Our target is a single-stranded DNA-binding protein from Verrucomicrobiaceae. The site is a stretch of strands and adjoining loops, where charged side chains lie among hydrophobic ones, and against it sits a helical minibinder of 78 residues.

Here is the target: MIDMNQLTITGNLVANPETQQAGEATVTRARLIHTESYKDRESGEWKKGEPMAIDFEIWNGYGEAFAKAATKGAAVLIEGRIRPNNYTRKEDGVTVYGYRVRVDRWQIVAKPGARPAAKGQARTRRGKGASAANG

And here is the starting binder: SEALREAMARLAEEYGEDEALVARRELRADKRRFLRAAEDEDVSVERLVEALVDFGRKMLGIDDEEGLRRLARALAEE

Predicted starting complex, target first:
Amino acid sequence: MIDMNQLTITGNLVANPETQQAGEATVTRARLIHTESYKDRESGEWKKGEPMAIDFEIWNGYGEAFAKAATKGAAVLIEGRIRPNNYTRKEDGVTVYGYRVRVDRWQIVAKPGARPAAKGQARTRRGKGASAANG
Amino acid sequence: SEALREAMARLAEEYGEDEALVARRELRADKRRFLRAAEDEDVSVERLVEALVDFGRKMLGIDDEEGLRRLARALAEE
């Protein structure tokens, strides 16, 4: 393979995804935060790396399905291709170079606020979200 | 400053602490880009705020315009 452009990453949604018309198609846009944690071998403490924001888009009905399935704070996995996402400011003519991911595949990894069920919570219906017992 | 702390707290409550940190970092970087391009000729605080708000909407995807404007103003006045 001599021509590859593939990103696979997980993170938590910043806000609810939004679907917009793009000509005759639709596009669903969202942003996730990925922050790696690592255990410092000498202190034994967990430390956080710099947060990284990833903008992504999912086209047409597949994207609309994402917008219905995912909400702010959800942990998601995306697979896709990195594309340019540049902005040229009219006030000074400066171009800010950025990237976005065109998503080929997504998965909801966890609902917002999913935690171990150590709290004494009565089990509720699945339709209320990802209040889950885990351990 | 108090204004910066309040602006950050608002965005952190709405988007999470990590997104608020990313937003502050990126807006500070955009402020530096803007001022460098202007070469310090007659840049008003209001002009800088509007540029930062536009960047925050278009590049950072922040849709809480009030919260974004408060953060942009706090950073513009640093």

Every structure and every effect on binding here is a computational prediction, not a measurement.

At the outset, binder helix 1 and the beginning of helix 2 cover target V14, A15, I33 and P51. The rest of helix 2, with helix 3, faces target Y87, R89 and V96. Each step mutates the parent sequence, meaning the best design so far.

## Step 1: Y15F and R33M

The Y15F, R33M variant is predicted to bind far less tightly than the parent sequence. Binder Y15 rests against target V14 and A15, while binder R33 touches target V96 near the like-charged R89. With the hydroxyl and the charge removed, the binder cannot be placed reliably, and either mutation could be responsible.

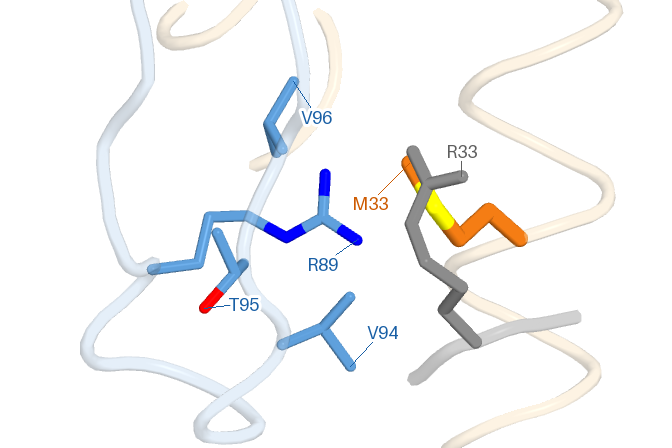
R33M beside target R89, V94 and V96, with the old side chain gray, the new one orange and target residues blue. Dashes in these pictures mark polar contacts in a single prediction; a bond that most other predictions lack is treated as absent in the text.

## Step 2: E14A and Y15K

In the E14A, Y15K variant, predicted recognition of the target is much poorer. Binder E14 makes a backbone hydrogen bond with target K72, which alanine could in principle keep. Suspicion therefore falls on trading the Y15 ring for a charge beside hydrophobic target residues, though neither mutation is tested alone.

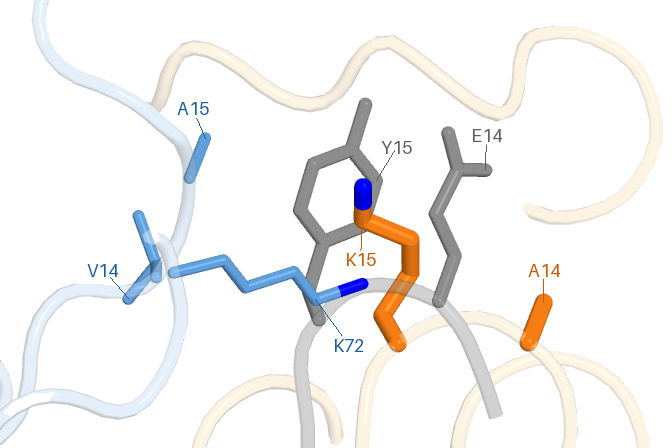
Y15K and E14A with target V14, A15 and K72.

## Step 3: F55Q, K58I and M59A

It seems from the modelling that the F55Q, K58I, M59A variant binds far less strongly. All three original helix 3 residues lean on target Y87, and F55 also reaches target V96. Losing a ring and a long methionine plausibly strips away that hydrophobic cover.

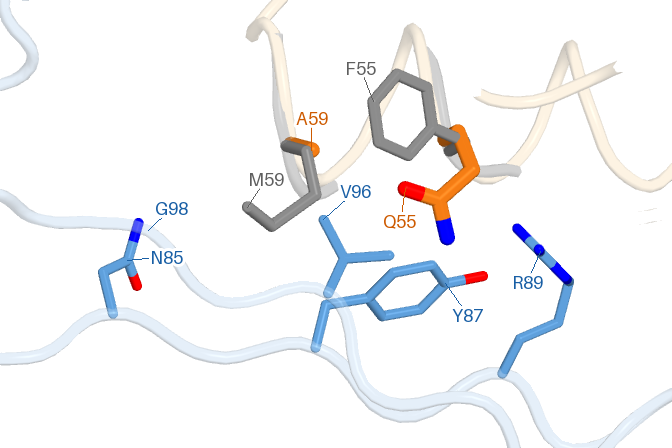
M59A and F55Q, overlaid on the parent's pose, near target Y87 and V96.

## Step 4: E19I, F34T and K58V

Swap in E19I, F34T and K58V, and we expect a much weaker binder. In the parent, E19 forms a salt bridge with target R31, F34 lies against target R89 and E91, and K58 meets target Y87. The beta-branched replacements have less reach and suit helices poorly, so several causes are possible.

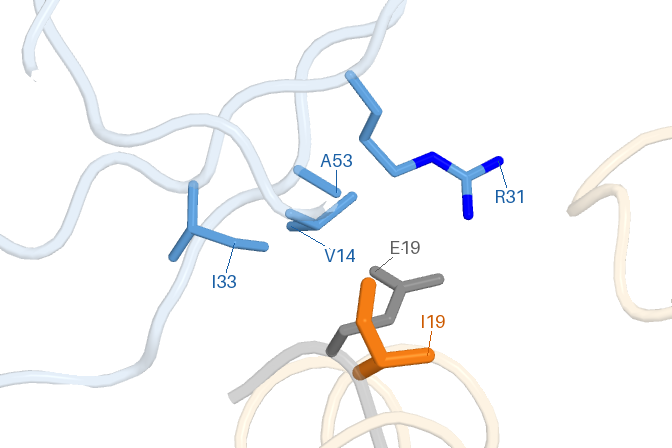
E19I among target V14, R31, I33 and A53.

## Step 5: R33E

The R33E variant is computed to bind far less tightly. You might think a negative charge here on helix 2 would suit the nearby target R89, yet no dependable complex emerges. The arginine's contact with target V96 may matter, but the contacts don't really explain this result.

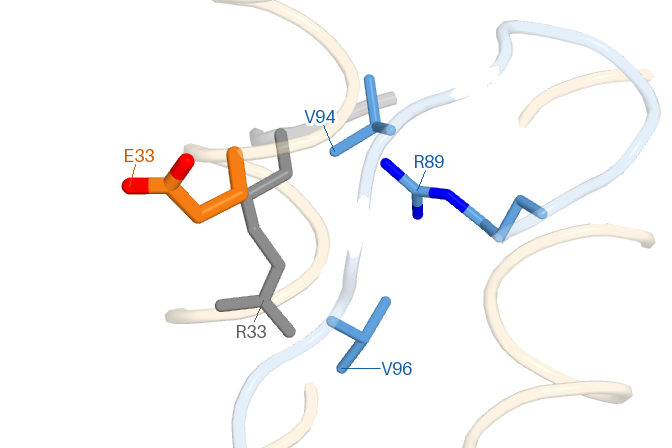
R33E facing target R89, V94 and V96.

## Step 6: E19V

With E19V alone, modelled recognition is much poorer. This helix 2 glutamate touches target V14 and I33 while pairing with R31. Valine could suit the hydrophobic neighbours but offers the arginine no partner, which suggests the position needs a polar tip.

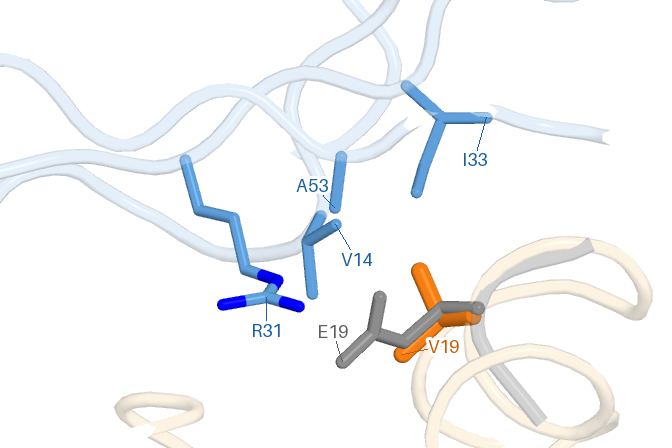
E19V, overlaid on the parent's pose, with target V14, R31 and I33.

## Step 7: R33K and L60F

The R33K, L60F variant appears, in prediction, to bind far less strongly, so our parent is still the starting design. Lysine keeps the charge at binder position 33 but changes its shape. Binder L60 lies against target R31 and makes a backbone hydrogen bond with it, an arrangement a bulky ring might disturb.

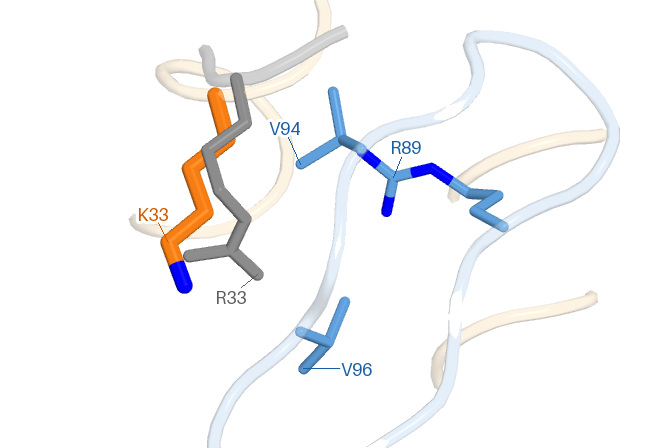
R33K next to target R89, V94 and V96.

## Step 8: K58Q and D63R

Bring in K58Q and D63R, and predicted binding ends up much stronger. The binder's loop residue D63 sits close to target E18, negative against negative, and arginine turns that repulsion into a salt bridge. Binder Q58 keeps the contact with target Y87. The charge reversal is the likelier explanation, but it isn't isolated, and both mutations go forward.

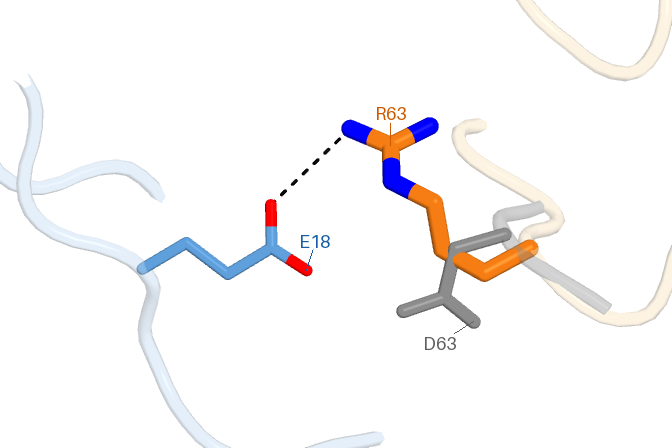
D63R with target E18.

## Step 9: E19Q

The E19Q variant is predicted to bind more tightly than its parent, and we keep it. Glutamine stays against target V14, loses touch with I33, and exchanges the salt bridge to R31 for a hydrogen bond. Recall the valine here: together they suggest that target R31 wants a polar partner, which need not be charged.

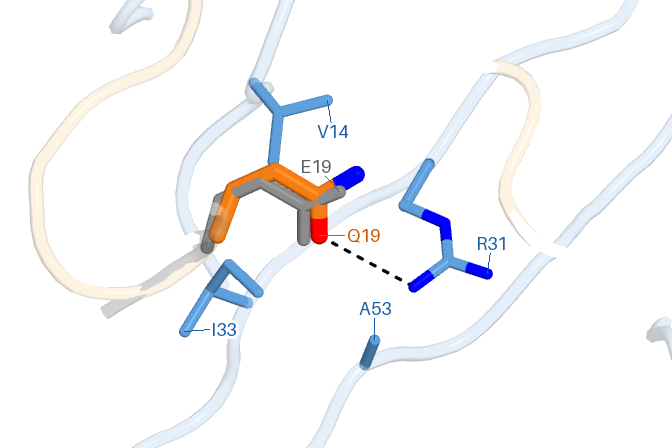
E19Q among target V14, R31, I33 and A53.

## Step 10: D18E and Q19N

In the D18E, Q19N variant, computed recognition falls sharply. Binder D18, on helix 2, nestles against target I33 and P51, hydrogen bonds to T35 and pairs with K48. Both mutations preserve the functional group, but one adds a carbon and the other removes one, so reach probably matters at one or both positions.

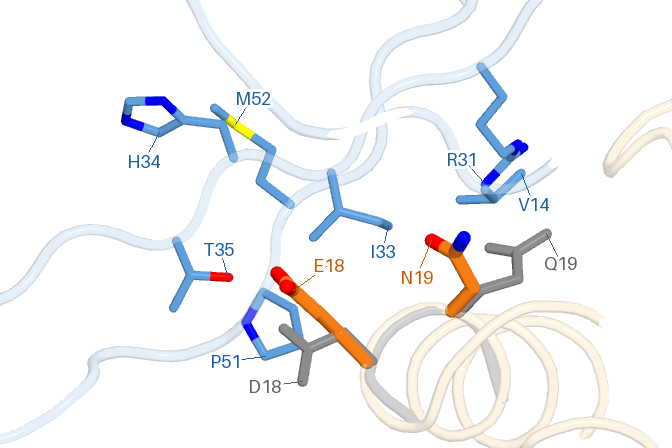
D18E and Q19N, overlaid on the parent's pose, with target V14, R31, I33, T35 and P51.

## Step 11: E14D and D18H

It seems the E14D, D18H variant binds far less strongly in the model. Aspartate at binder position 14 could presumably retain the backbone bond with target K72. Histidine at 18 is bulkier and mostly neutral, a doubtful match for target T35 and K48, though we have no trustworthy placement to confirm that.

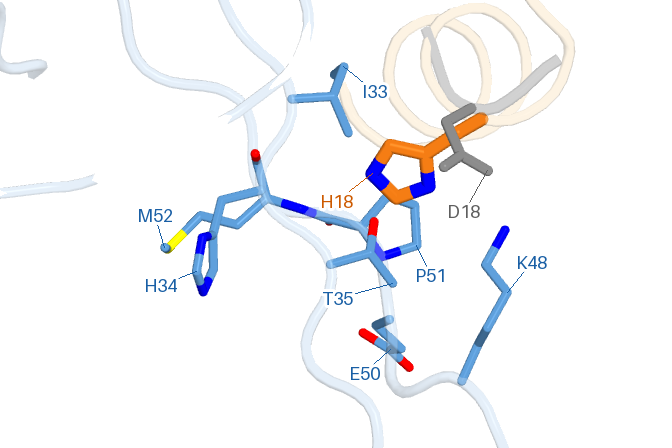
D18H, overlaid on the parent's pose, near target I33, T35, K48 and P51.

## Step 12: D18E, F34M and R63Q

Put in D18E, F34M and R63Q, and the expected result is a much weaker binder. Position 18 is lengthened again, position 34 loses the ring lying against target R89, and position 63 loses the charge that pairs with target E18. We cannot divide the cost among them.

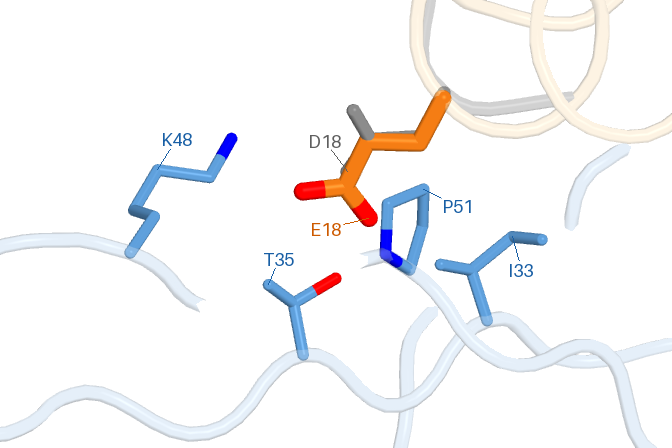
D18E, overlaid on the parent's pose, with target I33, T35, K48 and P51.

## Step 13: E13K, D30N and F55L

The E13K, D30N, F55L variant is modelled as binding far less tightly. In the parent, E13 has a backbone hydrogen bond with target K72, D30 pairs with target R89, and F55 meets target Y87. A new positive charge near a lysine, a lost salt bridge and a missing ring could each contribute.

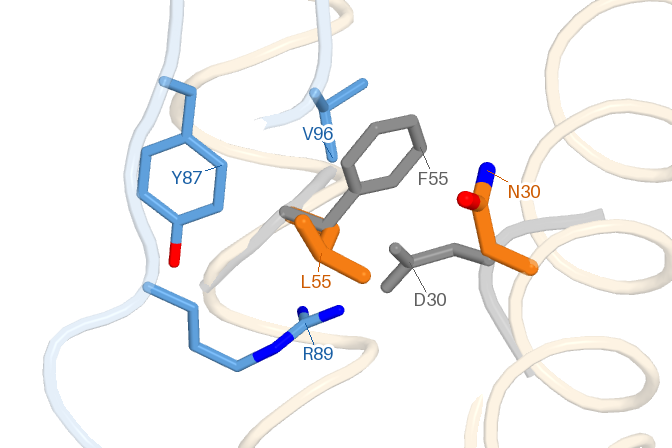
F55L and D30N, overlaid on the parent's pose, beside target Y87, R89 and V96.

## Step 14: D18T and R63K

With D18T and R63K, predicted recognition is much poorer. Lysine could still pair with target E18, whereas threonine cannot form a salt bridge with target K48. Binder D18 thus looks sensitive to replacement, although it has only ever changed alongside other residues.

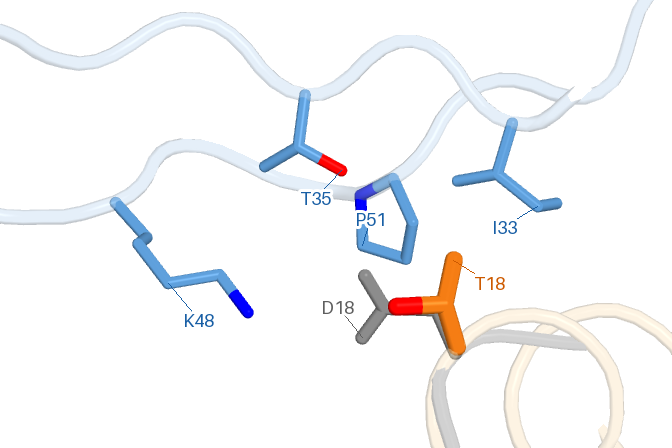
D18T, overlaid on the parent's pose, among target I33, T35, K48 and P51.

## Step 15: D30E, R47K and R70E

The D30E, R47K, R70E variant appears to bind more strongly in the prediction, and all three mutations join the parent sequence. Binder E30 keeps the salt bridge to target R89 with a longer arm. K47, on helix 3, newly touches target E91, while position 70, on helix 4, makes no lasting contact before or after.

Elsewhere, binder F34 and A51 gain contact with target E91, including a backbone hydrogen bond for A51. Binder R33 leaves target R89 and V96, and binder D54 loses its hydrogen bond to target Y87. The gain may come from this resettling, with no single mutation clearly responsible.

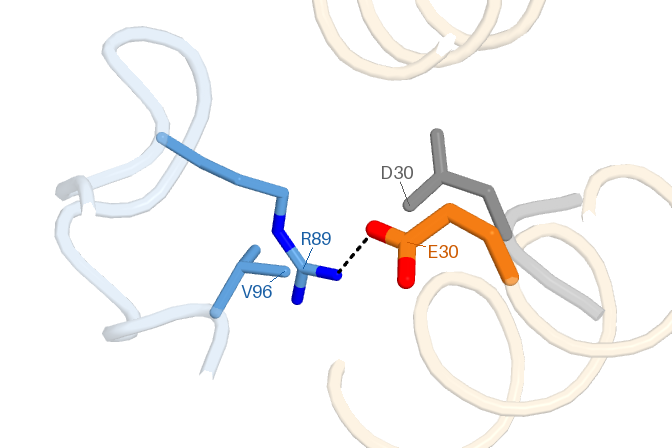
D30E with target R89 and V96.

## Step 16: M59F

Swap in M59F, and computed binding ends up far weaker. This helix 3 methionine fits against target Y87 and V96 and has a backbone hydrogen bond with R31. With phenylalanine, no convincing complex is found, perhaps because a rigid ring cannot fit where a flexible chain does.

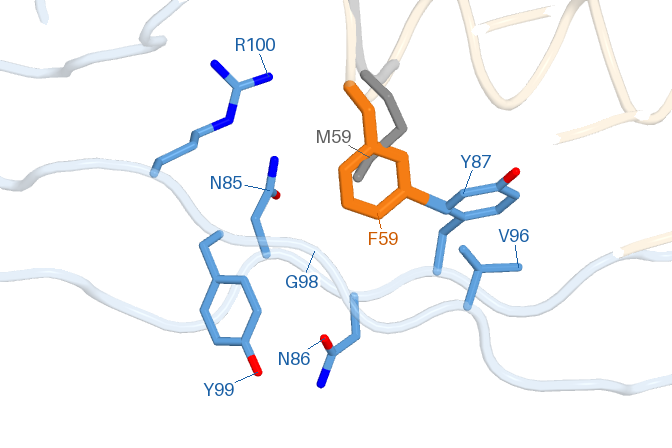
M59F near target N85, Y87, V96 and G98.

## Step 17: F34H

The F34H variant is predicted to bind far less tightly. On helix 2, histidine still touches target R89 but loses phenylalanine's contact with E91. Binder K47 also lets go of target E91, and binder Q19 of target R31. The larger, more hydrophobic ring may help seat the whole binder.

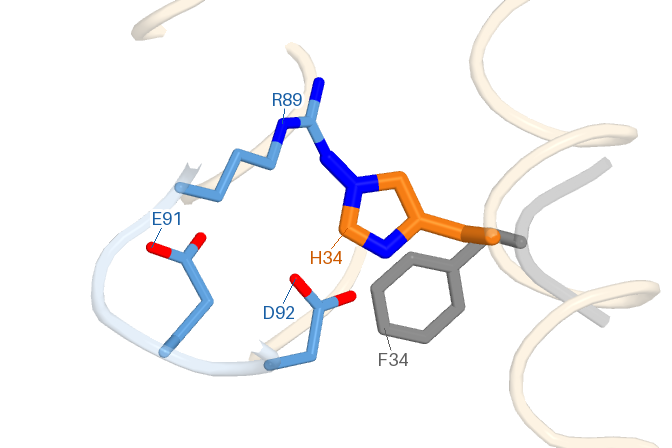
F34H beside target R89, E91 and D92.

## What the target asks of a binder

The best design overall comes from step 15. It carries E19Q, D30E, R47K, K58Q, D63R and R70E, and is predicted to bind far better than the start, with a confidently modelled interface.

Here is its sequence: SEALREAMARLAEEYGEDQALVARRELRAEKRRFLRAAEDEDVSVEKLVEALVDFGRQMLGIRDEEGLRELARALAEE

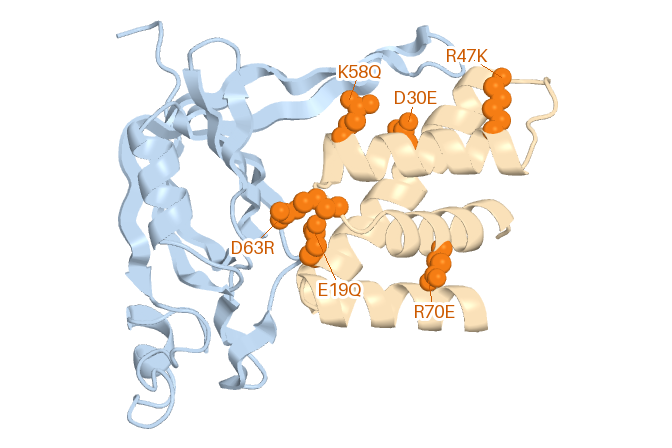
The final complex, with the target pale blue, the binder pale orange and side chains that differ from the start as orange spheres.

So what do the predictions favor? First, complementary charges: arginine at binder position 63 opposite target E18, an acid at 30 opposite target R89, and the untested R25 opposite target E50. Second, polar side chains of suitable length: glutamine at binder position 19 for target R31, and probably aspartate at 18 for target T35.

Third, they favor well-fitted hydrophobic contacts. Single mutations support binder F34 against target R89 and E91, and the flexible M59 against target Y87 and V96. Evidence for keeping binder Y15, F55 and L60 comes only from combined mutations.

They argue against a branched hydrophobic residue at binder position 19, histidine at 34, a bulky ring at 59 and, probably, an acid at 63. And charge matching alone is an unreliable guide: reversing binder R33 looks sensible beside target R89, yet sharply lowers predicted binding.